The target was a CENP-V/GFA domain-containing protein from Rhodobacterales.

Target sequence: MSHTGHCLCGAIGFAFDGPVTWVLHCHCESCRRATASPMTTFVSVPDAQLAWSGATPAAFASSPGVTRGFCPTCGSPLFYRNDSLPGETHLYVALLDDPGAFTPEGHDFLEERIVWMQPLPDTRTPHA

Starting nanobody (VHH), numbered sequentially along the chain: QVQLQESGGGLEQPGGSLRLSCATSGVTYSIRREGWYRQAPGKQRELVATFSMSVGIKYADFVEGRFTISRDNAKNTVYLQMNGLRPEDTAVYYCHALVKRRGEDSFEQYWGQGTQVTVSS

Backbone model:
Amino acid sequence: MSHTGHCLCGAIGFAFDGPVTWVLHCHCESCRRATASPMTTFVSVPDAQLAWSGATPAAFASSPGVTRGFCPTCGSPLFYRNDSLPGETHLYVALLDDPGAFTPEGHDFLEERIVWMQPLPDTRTPHA
Amino acid sequence: QVQLQESGGGLEQPGGSLRLSCATSGVTYSIRREGWYRQAPGKQRELVATFSMSVGIKYADFVEGRFTISRDNAKNTVYLQMNGLRPEDTAVYYCHALVKRRGEDSFEQYWGQGTQVTVSS
């Protein structure tokens, strides 16, 4: 049934039921800067399933058509949205109450990874 | 800069086949998504099929298993194999790429010039 998560301080929570669109590791430089981490892992959730609770996420327009959400109290990054990818919100798997519920399917933007970062093995093959 | 060049369109009879090709050149960035759209006279441009390394292949419902998208990485070319053609498939088919530049988190869209597919009624 339901998947839940929250920011570091707990002021903002989220929930969704699934199915999700995809789960991927991202190595792009902007995501590394947004999270202060060598990579991050997203779950893409259709907007119709996504429910927010508690306080309202703050929003940062990082590029034209791109919004990155975060908790204004604790700073936790919460989501990424892009107008070029309508109808979906990318949530950080690390914020889930059970982050092990999802198995990443692969890696995005490997060419931007930090040179000492070895990618984790792919866990899925795309279905034709 | 980034250029998309389609080929393979033409006239076919119902039930026939065509293979569209889209050669991509000038790419010095990450391609997030590639695919095919179509636009019939008087209608809006609509998705046919997309491919990405991250989410794999997706088809519009109207494809109904008749079309197959594929990629030749050595040639930087995306294909759309169209079988079981119907008069309703008559449209200009456009190649599309969604590209991200290093260091940015937005995407740029690139479109080919289009190739006409006509299926006789």

The structures and binding effects described here, however plausible, were computed and not measured.

## Trial 1: position 32

The arginine 32 to tyrosine variant was predicted to bind better and became the reference, the design on which further substitutions were built. The starting nanobody had no reliable placement on the target, whereas Tyr32, in CDR1, rested against target Leu85 and Phe109. An aromatic ring probably suited these nonpolar neighbours better than a charged side chain.

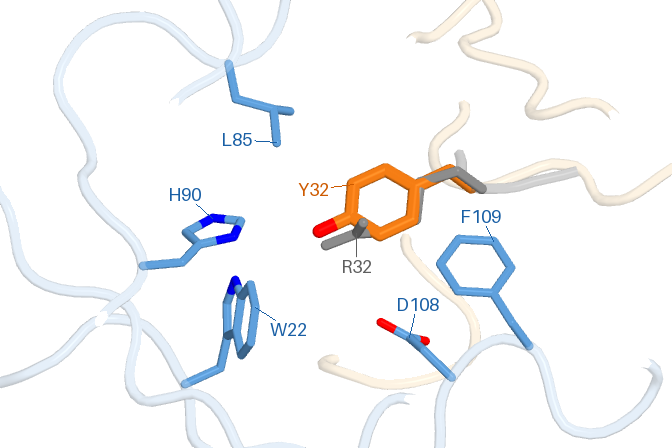
Arginine 32 to tyrosine, with the old side chain gray, the new one orange, and target residues including Leu85, Asp108 and Phe109 blue. In every panel, a dashed line is a polar contact in that particular model; a bond that most other predictions lack is treated as absent in the text.

## Trial 2: positions 104, 105 and 109

When glutamate 104 to proline, aspartate 105 to glutamate and glutamine 109 to alanine were introduced in CDR3, predicted binding fell sharply. In the reference, Asp105 had hydrogen-bonded to target Ser62, Ser63 and Tyr80 and formed a salt bridge with Arg68, while the binder's Glu104 and Gln109 only grazed the surface. The variant could not be placed with confidence, and this trial alone could not assign the blame.

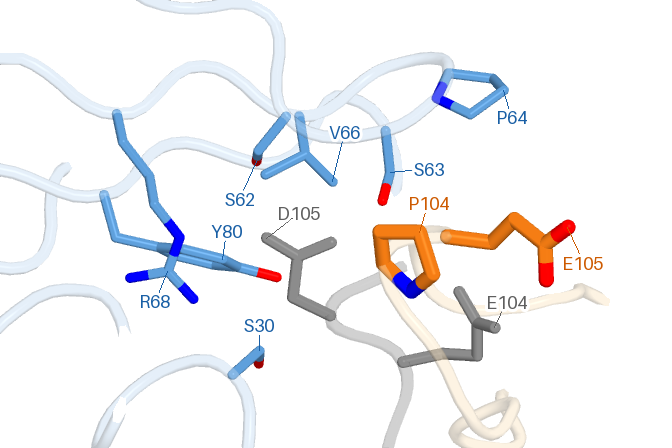
Aspartate 105 to glutamate and glutamate 104 to proline, laid onto the reference pose near target Ser62, Ser63, Arg68 and Tyr80.

## Trial 3: positions 98, 105 and 109

In predicted binding, leucine 98 to valine, aspartate 105 to glutamate and glutamine 109 to alanine together improved on the reference, and all were carried forward. The binder's Glu105 kept the bonds to target Ser62, Ser63 and Arg68, though not to Tyr80. Val98 eased away from target Ser84 as Ala109 settled against it. Elsewhere, binder Tyr32 left target Leu85 and bonded to Asp108, while binder Arg33 and Tyr37 reached target Trp22 and Pro86, respectively. No single substitution could be credited.

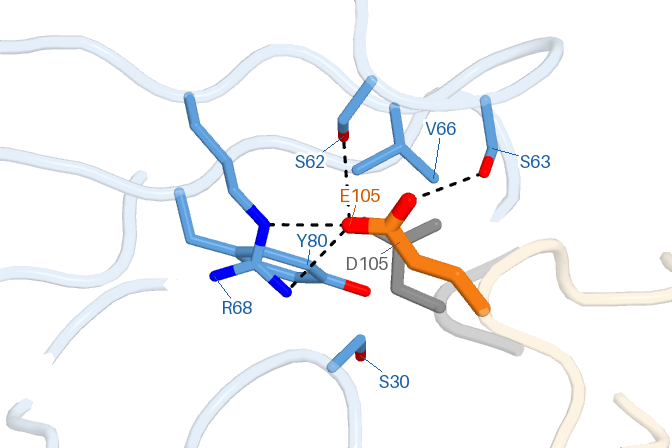
Aspartate 105 to glutamate among target Ser30, Ser62, Ser63 and Arg68.

## Trial 4: position 56

The glycine 56 to leucine variant was dropped, as it was expected to bind far worse. Gly56, in CDR2, had made no lasting target contact, yet with leucine there was no dependable pose. The loop may have needed the small size or backbone freedom of glycine.

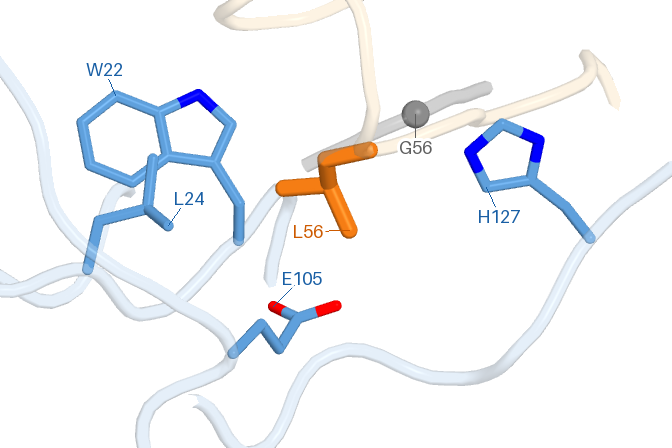
Glycine 56 to leucine near target Trp22, Leu24, Glu105 and His127.

## Trial 5: position 58

With lysine 58 to glycine introduced, modelled binding was severely impaired. Lys58, in CDR2, had lain against target Trp22 and formed a salt bridge with target Glu105. Glycine offered neither a hydrocarbon chain nor a charge, which probably explained why no convincing pose remained.

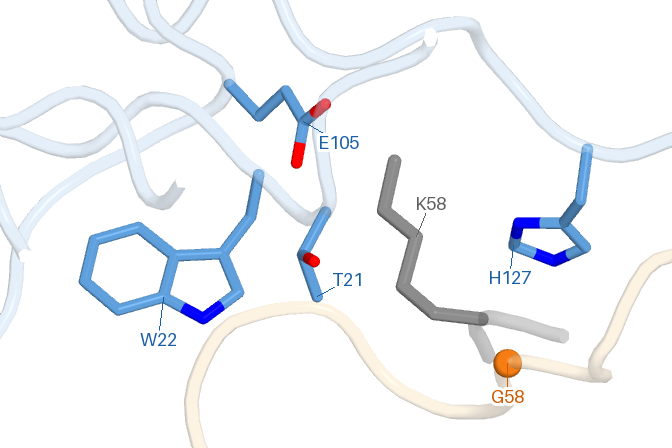
Lysine 58 to glycine beside target Thr21, Trp22 and Glu105.

## Trial 6: position 104

In computed binding, glutamate 104 to proline was a large step backward. Glu104 had no steady partner, whereas proline touched target Cys28, Tyr80 and Phe109 and made backbone hydrogen bonds to Tyr80 and Asn82. However, binder Arg102 lost its hold on target Glu111, and binder Lys100 switched its salt bridge from target Glu112 to Glu111. The rigid ring may have strained CDR3 at a cost that the added contacts could not repay.

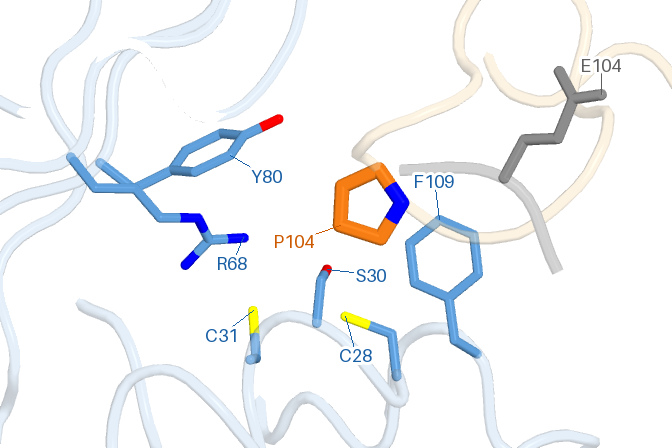
Glutamate 104 to proline near target Cys28, Tyr80 and Phe109, with the old binder laid onto the new pose.

## Trial 7: position 58

The lysine 58 to histidine variant was predicted to bind worse and was set aside. Histidine still lay against target Trp22 and added a hydrogen bond to the backbone of Thr21, but the salt bridge to target Glu105 was gone. Together with the glycine result, this suggested that the reach and positive charge of lysine mattered.

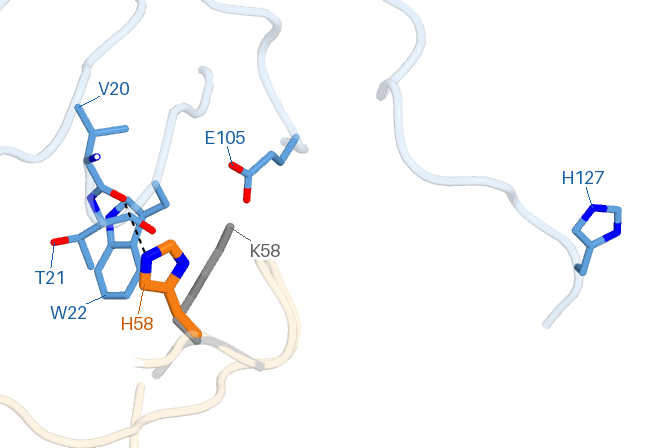
Lysine 58 to histidine beside target Thr21, Trp22 and Glu105.

## Trial 8: positions 99 and 104

When valine 99 to glutamine and glutamate 104 to tyrosine were introduced, predicted binding improved, and the pair entered the reference. Neither original residue had engaged the target steadily, nor did Gln99. Tyr104, however, nestled among target Cys26, Cys28, Cys31, Phe42, Tyr80 and Phe109, with a hydrogen bond to Asp108 and a backbone one to Tyr80. A ring with a polar tip seemed well matched to this largely nonpolar pocket, although the tyrosine was never tested alone.

Binder Arg102 also gained a salt bridge to target Glu29, while binder Tyr32 and Lys100 lost their respective contacts with target Phe109 and Glu112.

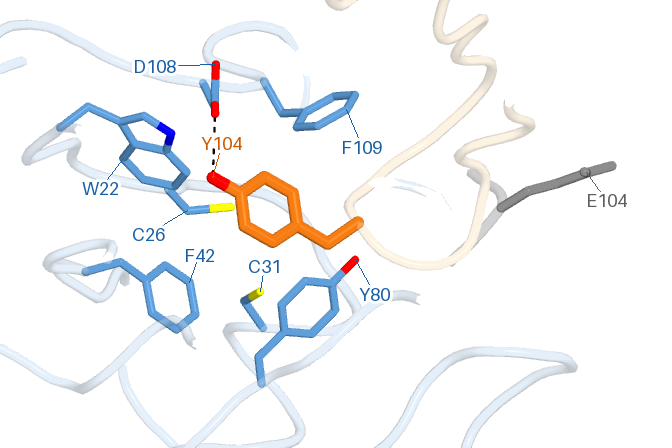
Glutamate 104 to tyrosine among target Cys26, Phe42, Tyr80 and Asp108, with the old binder laid onto the new pose.

## Trial 9: positions 54 and 108

For modelled binding, serine 54 to glutamine with glutamate 108 to aspartate was a step back from the reference. Gln54, in CDR2, preserved serine's contact with target Leu24 and its hydrogen bond to target Asp108. In CDR3, the shortened residue 108 no longer brushed target Ser84, and neighbouring binder Phe107 lost its packing against target Asn82 and its backbone bond to Ser84. That loosening may have caused the decline.

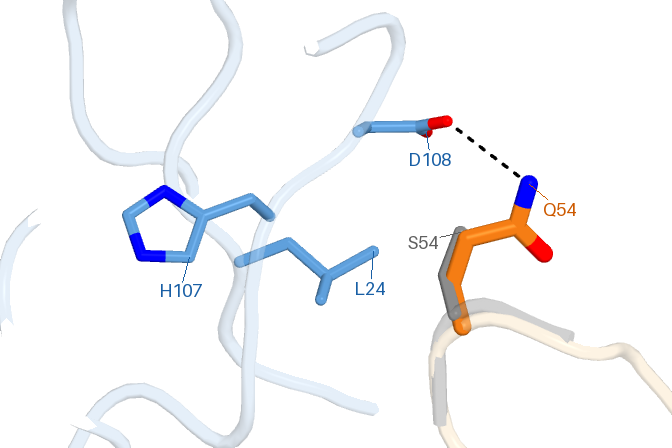
Serine 54 to glutamine near target Leu24, His107 and Asp108.

## Trial 10: position 103

The glycine 103 to tyrosine variant was discarded, with far weaker predicted binding. It kept glycine's backbone hydrogen bond to target Glu112 and added contacts with Glu29 and Ser30. However, binder Tyr104 exchanged target Asp108 for His90, and binder Phe107 left target Asn82. Bulk here apparently disturbed the seating of nearby CDR3 residues.

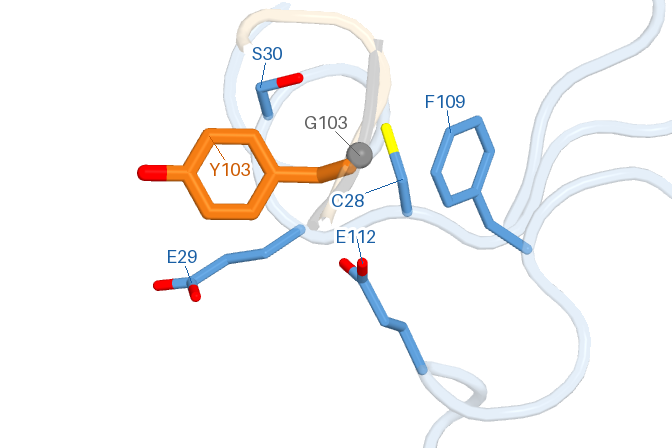
Glycine 103 to tyrosine beside target Glu29, Ser30 and Glu112.

## Trial 11: positions 32 and 103

Introducing tyrosine 32 to glutamine and glycine 103 to threonine greatly impaired computed binding. Tyr32 had bonded to target Asp108 and Gly103 to target Glu112, but the variant gave no trustworthy pose for comparison. The result fitted a need for glycine at 103, though losing the tyrosine could also have contributed.

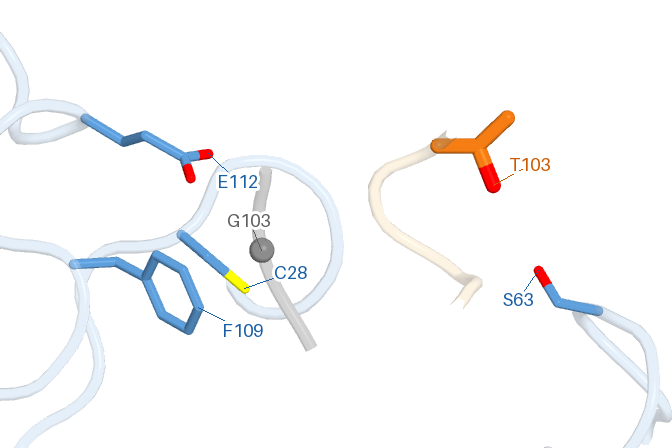
Glycine 103 to threonine, laid onto the reference pose near target Cys28, Phe109 and Glu112.

## Trial 12: positions 53, 54 and 108

In predicted binding, methionine 53 to serine, serine 54 to glutamine and glutamate 108 to aspartate together fell short of the reference. Position 53 had no stable contact before or after, and binder residue 108 still skimmed target Ser84. Gln54 traded serine's hydrogen bond to target Asp108 for a backbone bond to target Arg124, and binder Phe107 again lost target Asn82. Either loss might have mattered.

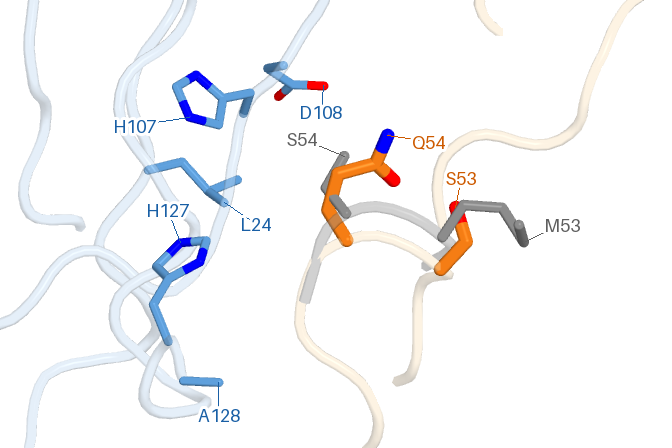
Serine 54 to glutamine and methionine 53 to serine near target Leu24, Asp108 and His127.

## Trial 13: positions 34, 54 and 108

The variant combining glutamate 34 to isoleucine, serine 54 to glutamine and glutamate 108 to aspartate was expected to bind worse and was dropped. Position 34, in CDR1, had no regular target partner in either form. The hydrogen bond from position 54 to target Asp108 disappeared, as did the contacts of binder Phe107 with target Asn82 and Ser84. A new bond from binder Tyr37 to the backbone of target Pro86 apparently did not compensate.

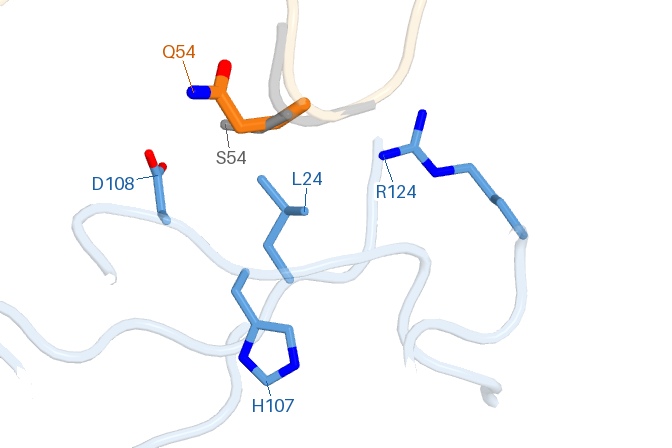
Serine 54 to glutamine near target Leu24, Asp108 and Arg124.

## Trial 14: positions 33, 56 and 58

When arginine 33 to glutamine, glycine 56 to glutamate and lysine 58 to aspartate were introduced, modelled binding became far worse, with no reliable pose. Arg33 and Lys58 had formed salt bridges with target Glu88 and Glu105, respectively, and Gly56 had lightly touched target Arg124. Removing both positive charges while adding two acids plausibly turned attraction into repulsion, although replacing Gly56 or Lys58 alone had already been costly.

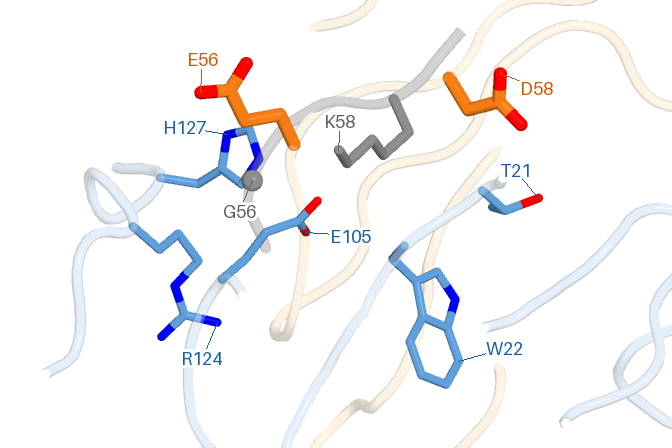
Lysine 58 to aspartate and glycine 56 to glutamate near target Trp22, Glu105 and Arg124.

## Trial 15: position 34

In computed binding, glutamate 34 to isoleucine alone was a step backward. Neither side chain held a steady target contact. Binder Thr50 and Ser52 gained packing against target Trp22, while binder Phe107 lost target Asn82. The effect seemed indirect, and the contacts did not clearly explain it.

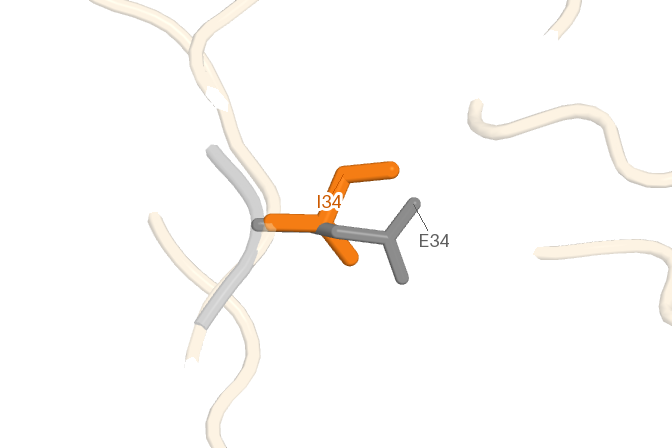
Glutamate 34 to isoleucine, with no target residue near enough to draw.

## The resulting design and the target's preferences

The best design came from trial 8 and was predicted to bind far better than the start, with a confidently modelled interface. Its new residues were Tyr32, Val98, Gln99, Tyr104, Glu105 and Ala109.

Final sequence: QVQLQESGGGLEQPGGSLRLSCATSGVTYSIYREGWYRQAPGKQRELVATFSMSVGIKYADFVEGRFTISRDNAKNTVYLQMNGLRPEDTAVYYCHAVQKRRGYESFEAYWGQGTQVTVSS

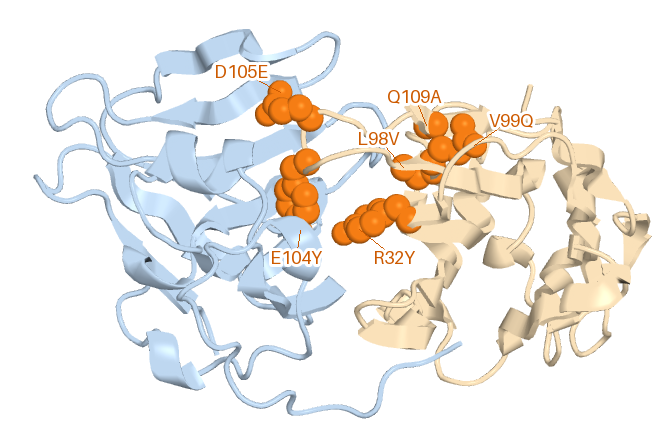
The whole final complex, with the target pale blue, the binder pale orange and the side chains that differ from the start as orange spheres.

The predictions favored an interface carried mainly by CDR3. It placed a tyrosine at 104 in the target's pocket of cysteines and aromatic rings, and an acid at 105 against target Ser62, Ser63 and Arg68. Binder Phe107 covered target Asn82, Leu85 and Phe109, and a small alanine at binder position 109 sat against target Ser84.

Outside that loop, the favored design had hydroxyl side chains, Tyr32 and Ser54, bonded to target Asp108, and a nonpolar Val55 against target Trp22 and Leu24. Its positive Arg33, Lys58 and Arg102 paired with target Glu88, Glu105 and Glu29, respectively.

The predictions argued against replacing the binder's glycines at 56 and 103, removing the charge at 58, or placing proline at 104 or isoleucine at 34. Glutamine at 54 and aspartate at 108 were also disfavored, though never tested apart. Extra contacts were no guarantee of better predicted binding, particularly when existing CDR3 contacts gave way.